A tryptophan lies exposed on the β-sheet of the target, a YybH family protein from Gemmatimonas sp. UBA7669, on a face it shares with methionines, isoleucines and several arginines. The binder is a largely helical protein of 65 residues. Every structure and every change in binding described here is a computational prediction, unconfirmed by measurement.

Target sequence: MTQAIRALFAAAERGDMAALDSLYAGDSLIVMEGAGINRGWTDYRDHHLAPELKEFRNFRYRPFEIEARVSGTMAWANFRYALMADLPDRKVDAVGRGTAILERRGNRWIVRLTHTASRARRAGDPPMP

Starting binder: HRLSAEELEEQINEVYRVLRQFWREADDDPDYESPDGIDDDSIYFFVLEVFIGEEEAERVRRRRR

Each variant is built on and compared with the template, the best design so far.

## Position 47

For this binder, valine 47 to alanine is predicted to hinder binding. In the second helix, Val47 rests against the target's Ile101, whereas alanine only grazes that residue and Leu113. The binder's Leu19 also loses touch with Ile101, so the smaller side chain probably leaves this hydrophobic patch less well covered. The starting design remains the template.

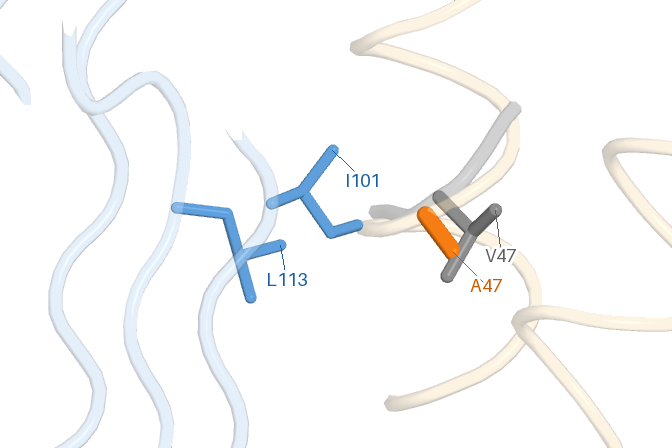
Valine 47 to alanine near Ile101 and Leu113, with the old side chain gray, the new one orange and target residues blue. These views use one predicted model apiece and draw its polar contacts as dashes; the discussion ignores those that don't recur across predictions.

## Positions 22 and 33

Phenylalanine 22 to glutamate, together with glutamate 33 to lysine, probably makes a better binder. In the first helix, Phe22 lies across the target's Asn78, Phe79 and Arg97 through Thr99. Glutamate instead forms a hydrogen bond with Asn78 and a salt bridge with Arg97. In the binder's loop, residue 33 trades contact with the target's Gly34 for a backbone-to-backbone hydrogen bond with Ser118. Either substitution could account for the gain, and both enter the template.

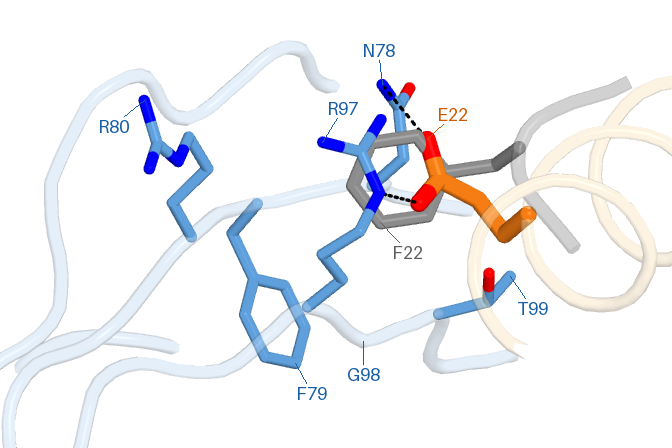
Phenylalanine 22 to glutamate among the target's Asn78, Arg97 and Thr99.

## Positions 11 and 38

Due to glutamine 11 to methionine and isoleucine 38 to alanine, the predicted interaction is severely undermined. Gln11, in the first helix, hydrogen-bonds to the target's Ser71. Methionine keeps the neighboring contact with Trp76 and adds Met74, but cannot replace that bond. Loop residue 38 loses an already faint contact with the target's Ile37. The missing hydrogen bond is a plausible cause, though the pair cannot be separated. Neither is kept.

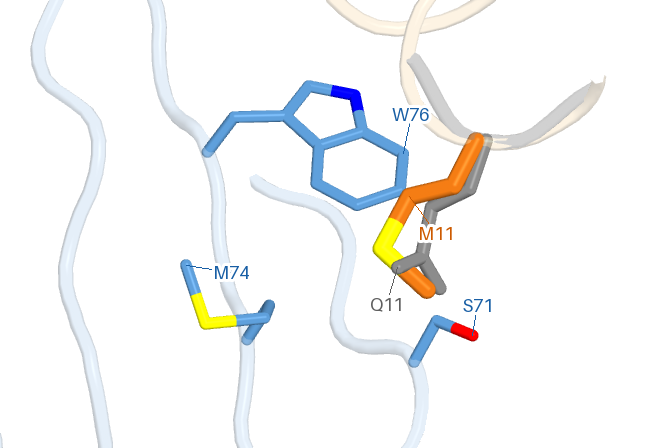
Glutamine 11 to methionine beside the target's Ser71, Met74 and Trp76.

## Position 22

In this binder, glutamate 22 to glutamine is expected to hinder binding. The amide hydrogen-bonds to the target's Arg97 and the backbone of Gly98, but gives up the salt bridge and the bond to Asn78. Since the two side chains are nearly the same size, the result suggests that a negative charge suits this spot near an arginine. Glu22 stays.

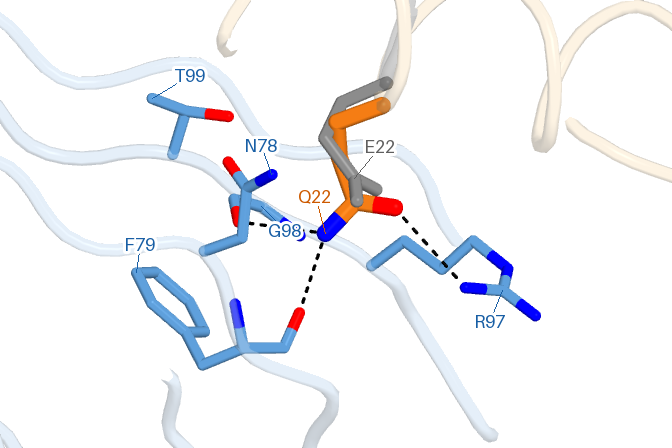
Glutamate 22 to glutamine near the target's Asn78, Arg97 and Gly98.

## Position 50

Valine 50 to aspartate probably gives a much worse binder. From the second helix, Val50 nestles among the target's Ile101, Arg112 and Leu113, and its backbone hydrogen-bonds to Arg112. Aspartate gains a salt bridge with that arginine but loses the hydrophobic contacts, and the whole binder shifts, parting its Gln11 from the target's Ser71. An ion pair appears to be poor compensation for nonpolar packing here, and valine is retained.

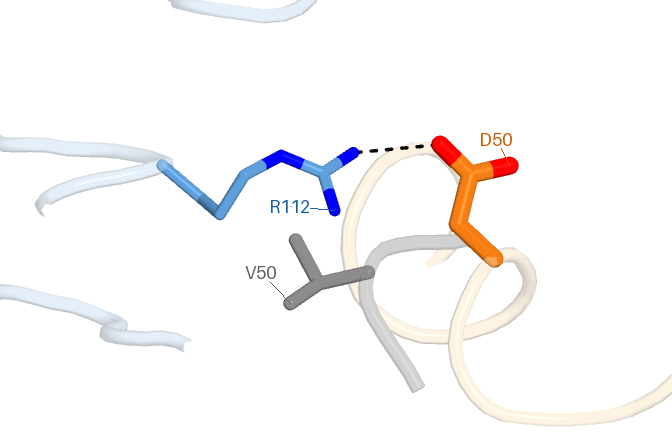
Valine 50 to aspartate by the target's Arg112, with the old binder laid onto the new placement.

## Position 32

Owing to tyrosine 32 to glutamate, the modelled interaction is undermined. This loop tyrosine spreads over the target's Arg97, Ala117, Ser118 and Arg119. Glutamate might seem a natural partner for the arginines, yet it pairs with neither and only brushes the target's Ala35. The broad ring probably matters more than charge at this position. The template keeps Tyr32.

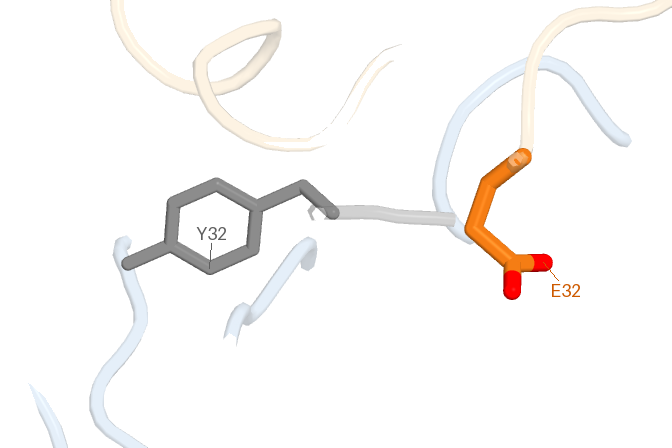
Tyrosine 32 to glutamate, with the old binder laid onto the new placement and no target residue close enough to draw.

## Position 18

For this binder, valine 18 to alanine is predicted to be binding-neutral. Val18, in the first helix, touches the target's Trp76 and Asn78, while alanine offers just a backbone hydrogen bond to Asn78. Either the valine contributes little, or a new salt bridge from the binder's Glu14 to the target's Arg69 offsets its loss. The template is unchanged.

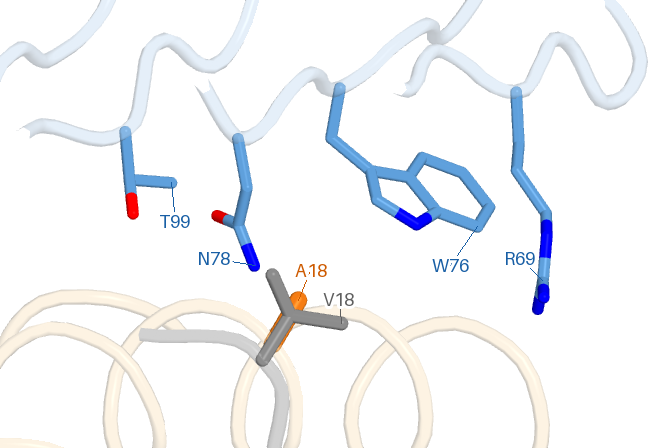
Valine 18 to alanine near the target's Trp76 and Asn78.

## Positions 19 and 49

Leucine 19 to glutamine, combined with glutamate 49 to aspartate, probably yields a much worse binder. Leu19, in the first helix, contacts the target's Thr99 and His115, and glutamine holds only Thr99. In the second helix, Asp49 preserves both the contact with the target's Ile30 and the salt bridge to Arg39. Suspicion therefore falls on the polar amide at 19, although the shorter acid may share the blame. Both are discarded.

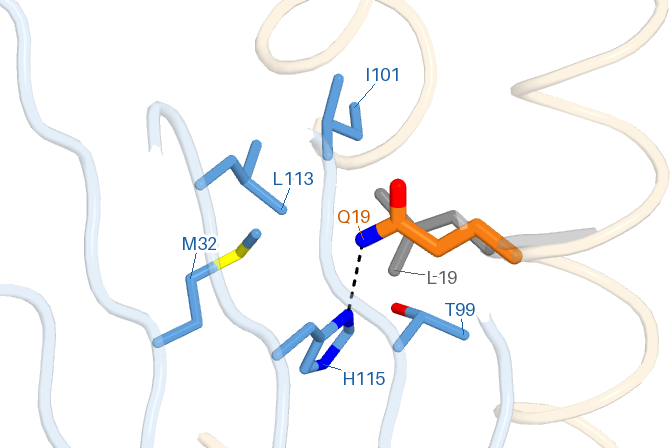
Leucine 19 to glutamine near the target's Thr99 and His115.

## Positions 19 and 22

Due to leucine 19 to methionine and glutamate 22 to isoleucine, the computed interaction is undermined. Methionine keeps the leucine's partners and also reaches the target's Leu113. Isoleucine lies against Arg97 and Gly98 but can form neither the salt bridge nor the hydrogen bond to Asn78. That fits the earlier preference for an acid at 22, without establishing that methionine is harmless. Neither is carried forward.

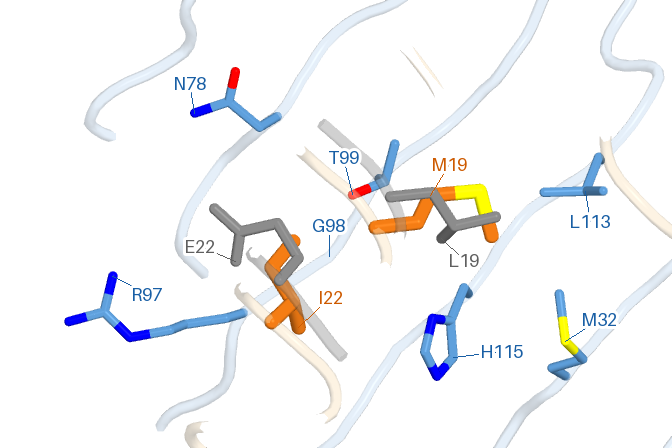
Leucine 19 to methionine and glutamate 22 to isoleucine, with the target's Arg97, Gly98, Leu113 and His115.

## Position 51

In this binder, phenylalanine 51 to threonine is predicted to hinder binding severely. The ring of Phe51, in the second helix, leans on the target's Met74, a favorable pairing of aromatic and sulfur-bearing groups. With threonine, the binder has no reliable modelled position, so its contacts cannot be read. The ring may anchor the interface, support the binder's own fold, or both. It stays.

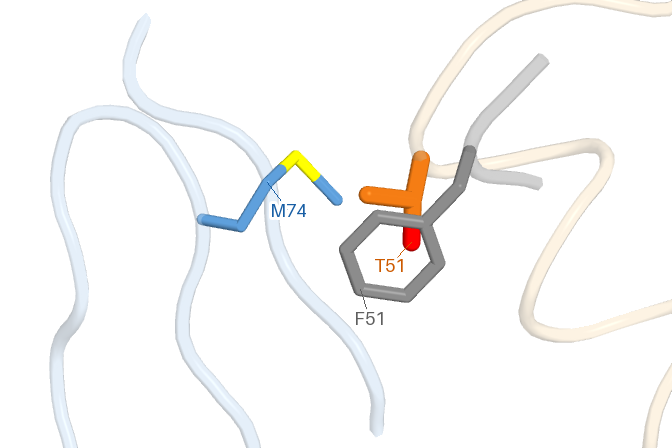
Phenylalanine 51 to threonine beside the target's Met74.

## Position 34

Serine 34 to isoleucine probably makes a better binder. Both versions of this loop residue merely skim the target's Gly34, Ala35, His115 and Ala117, and the only addition is a contact from the binder's Lys33 to the target's Gly34. The contacts do not explain the gain, though a β-branched side chain might restrain the loop. Ile34 joins the template.

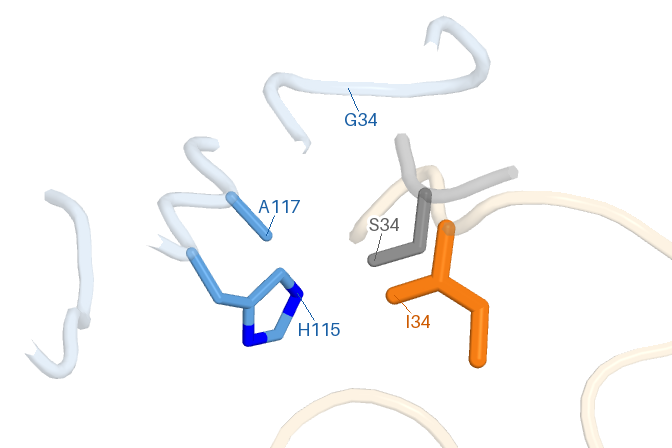
Serine 34 to isoleucine near the target's Gly34, His115 and Ala117.

## Position 14

With glutamate 14 to aspartate, the predicted interaction is essentially undisturbed. Glu14, in the first helix, lies against the target's Trp76, which the shorter aspartate scarcely reaches. That contact seems to count for little. The template retains glutamate.

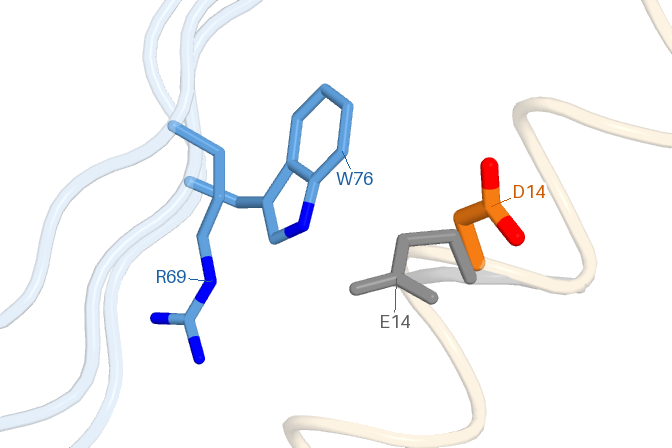
Glutamate 14 to aspartate near the target's Arg69 and Trp76.

## Position 19

For this binder, leucine 19 to tyrosine is expected to hinder binding greatly. Tyrosine keeps the target's Thr99 and His115, adds Leu113, and hydrogen-bonds to the histidine. Its neighbors pay for this: the binder's Val18 and Glu22 lose a contact and a hydrogen bond, respectively, with the target's Asn78, and Trp23 leaves the target's Met32. The ring is probably too bulky for the space, so Leu19 remains.

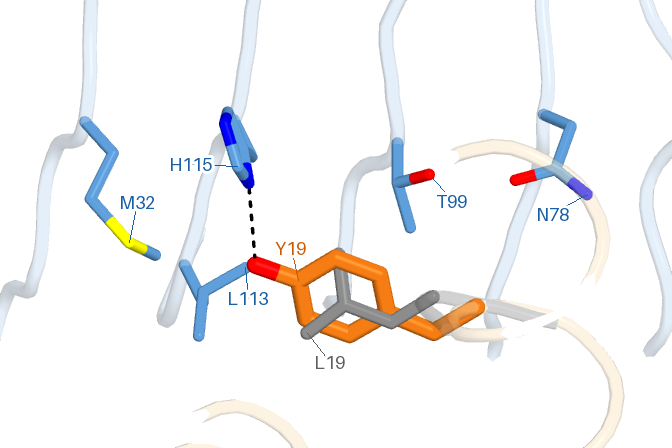
Leucine 19 to tyrosine among the target's Thr99, Leu113 and His115.

## Position 18 revisited

Valine 18 to tryptophan probably gives a better binder. Where valine meets only the target's Trp76 and Asn78, tryptophan spans adjacent strands, covering Glu67 through Arg69 and Trp76 through Asn78, with a backbone hydrogen bond to the last. The binder's Glu14 gains a salt bridge to Arg69, while Glu22 loses its bonds to Asn78 and Arg97. Alanine's neutrality here suggests that valine left this surface largely unused. Trp18 is adopted.

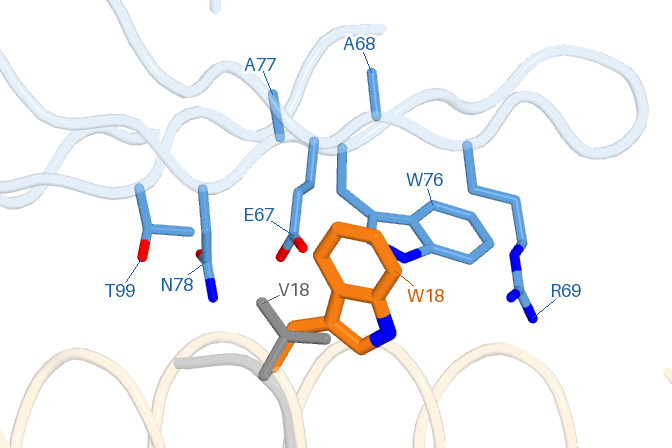
Valine 18 to tryptophan over the target's Glu67, Arg69, Trp76 and Asn78.

## Position 14 revisited

After glutamate 14 to aspartate in this template, the modelled interaction is about the same. Glu14 now has a salt bridge with the target's Arg69 as well as contact with Trp76, and aspartate keeps only a trace of the latter. The ion pair is apparently dispensable, perhaps because it is exposed to water. The template stands.

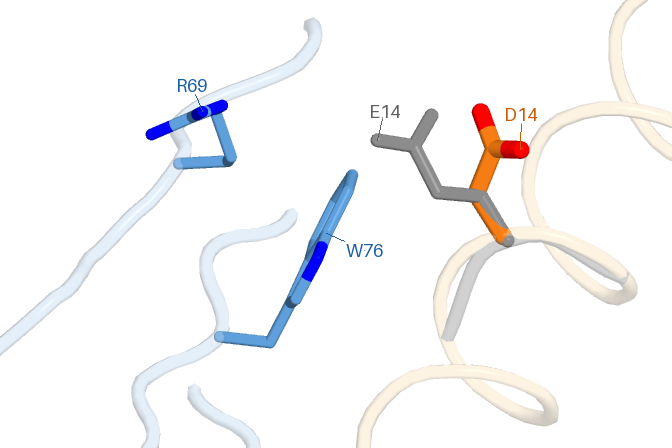
Glutamate 14 to aspartate beside the target's Arg69 and Trp76.

## Positions 15 and 19

In this binder, valine 15 to alanine with leucine 19 to alanine is predicted to hinder binding severely. The two lie a turn apart in the first helix. Residue 15 keeps the target's Trp76 but loses Ile101, and residue 19 keeps Thr99 but loses His115. The binder's Glu22 also forfeits hydrogen bonds to Thr99 and His115. Trimming both probably hollows out the center of the interface, though their shares are unknown. Neither is kept.

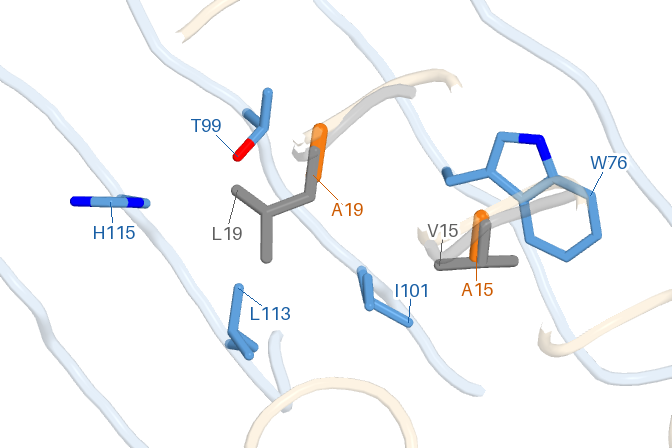
Valine 15 and leucine 19 to alanine, facing the target's Trp76, Thr99, Ile101 and His115.

## Position 46

Phenylalanine 46 to glutamate probably makes a much worse binder. From the second helix, Phe46 covers the target's Ile30 and Met32. Glutamate abandons both for a salt bridge with Arg39, which the binder's Glu49 already engages. As at position 50, a new ion pair seems unable to replace hydrophobic contact. Phe46 is retained.

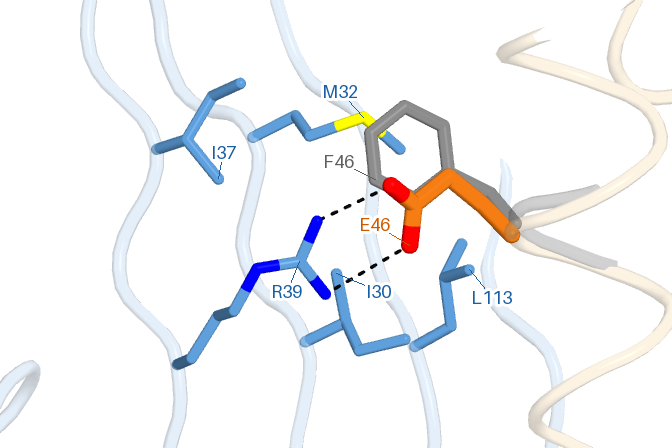
Phenylalanine 46 to glutamate near the target's Ile30, Met32 and Arg39.

## What the target favors

The best design carries valine 18 to tryptophan, phenylalanine 22 to glutamate, glutamate 33 to lysine and serine 34 to isoleucine, and is predicted to bind far better than the starting design.

Final binder: HRLSAEELEEQINEVYRWLRQEWREADDDPDYKIPDGIDDDSIYFFVLEVFIGEEEAERVRRRRR

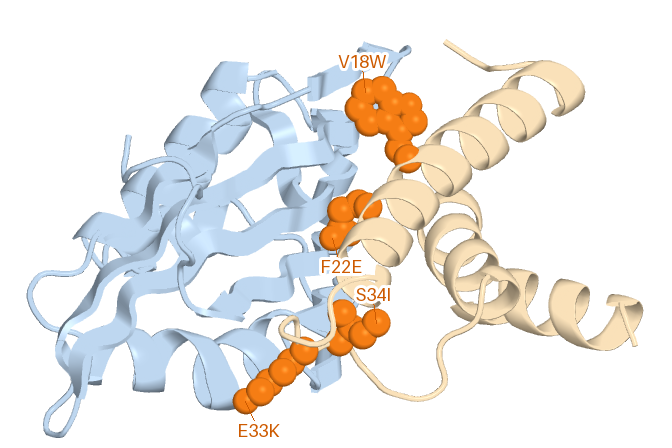
The final complex, with the target pale blue, the binder pale orange and side chains that differ from the start as orange spheres.

Along the binder's first helix, the predictions favor a large aromatic at 18, beside the target's Trp76, and an acid at 22, near Arg97, Thr99 and His115. Leucine fares best at 19, where tyrosine seems too large. Paired substitutions also point, less firmly, to keeping Val15 and the hydrogen bonding of Gln11 to the target's Ser71. Position 14 accepts either acid.

In the second helix, they favor nonpolar side chains: Phe46 over the target's Ile30 and Met32, valines at 47 and 50 toward Ile101 and Leu113, and Phe51 against Met74. In the loop they favor the ring of Tyr32 and, for unclear reasons, Ile34. Lys33 is never tested alone.

The chief thing to avoid is trading these rings and nonpolar contacts for charge. Although the site is rich in arginine, acids at binder positions 32, 46 and 50 all weaken predicted binding, even when they form a salt bridge.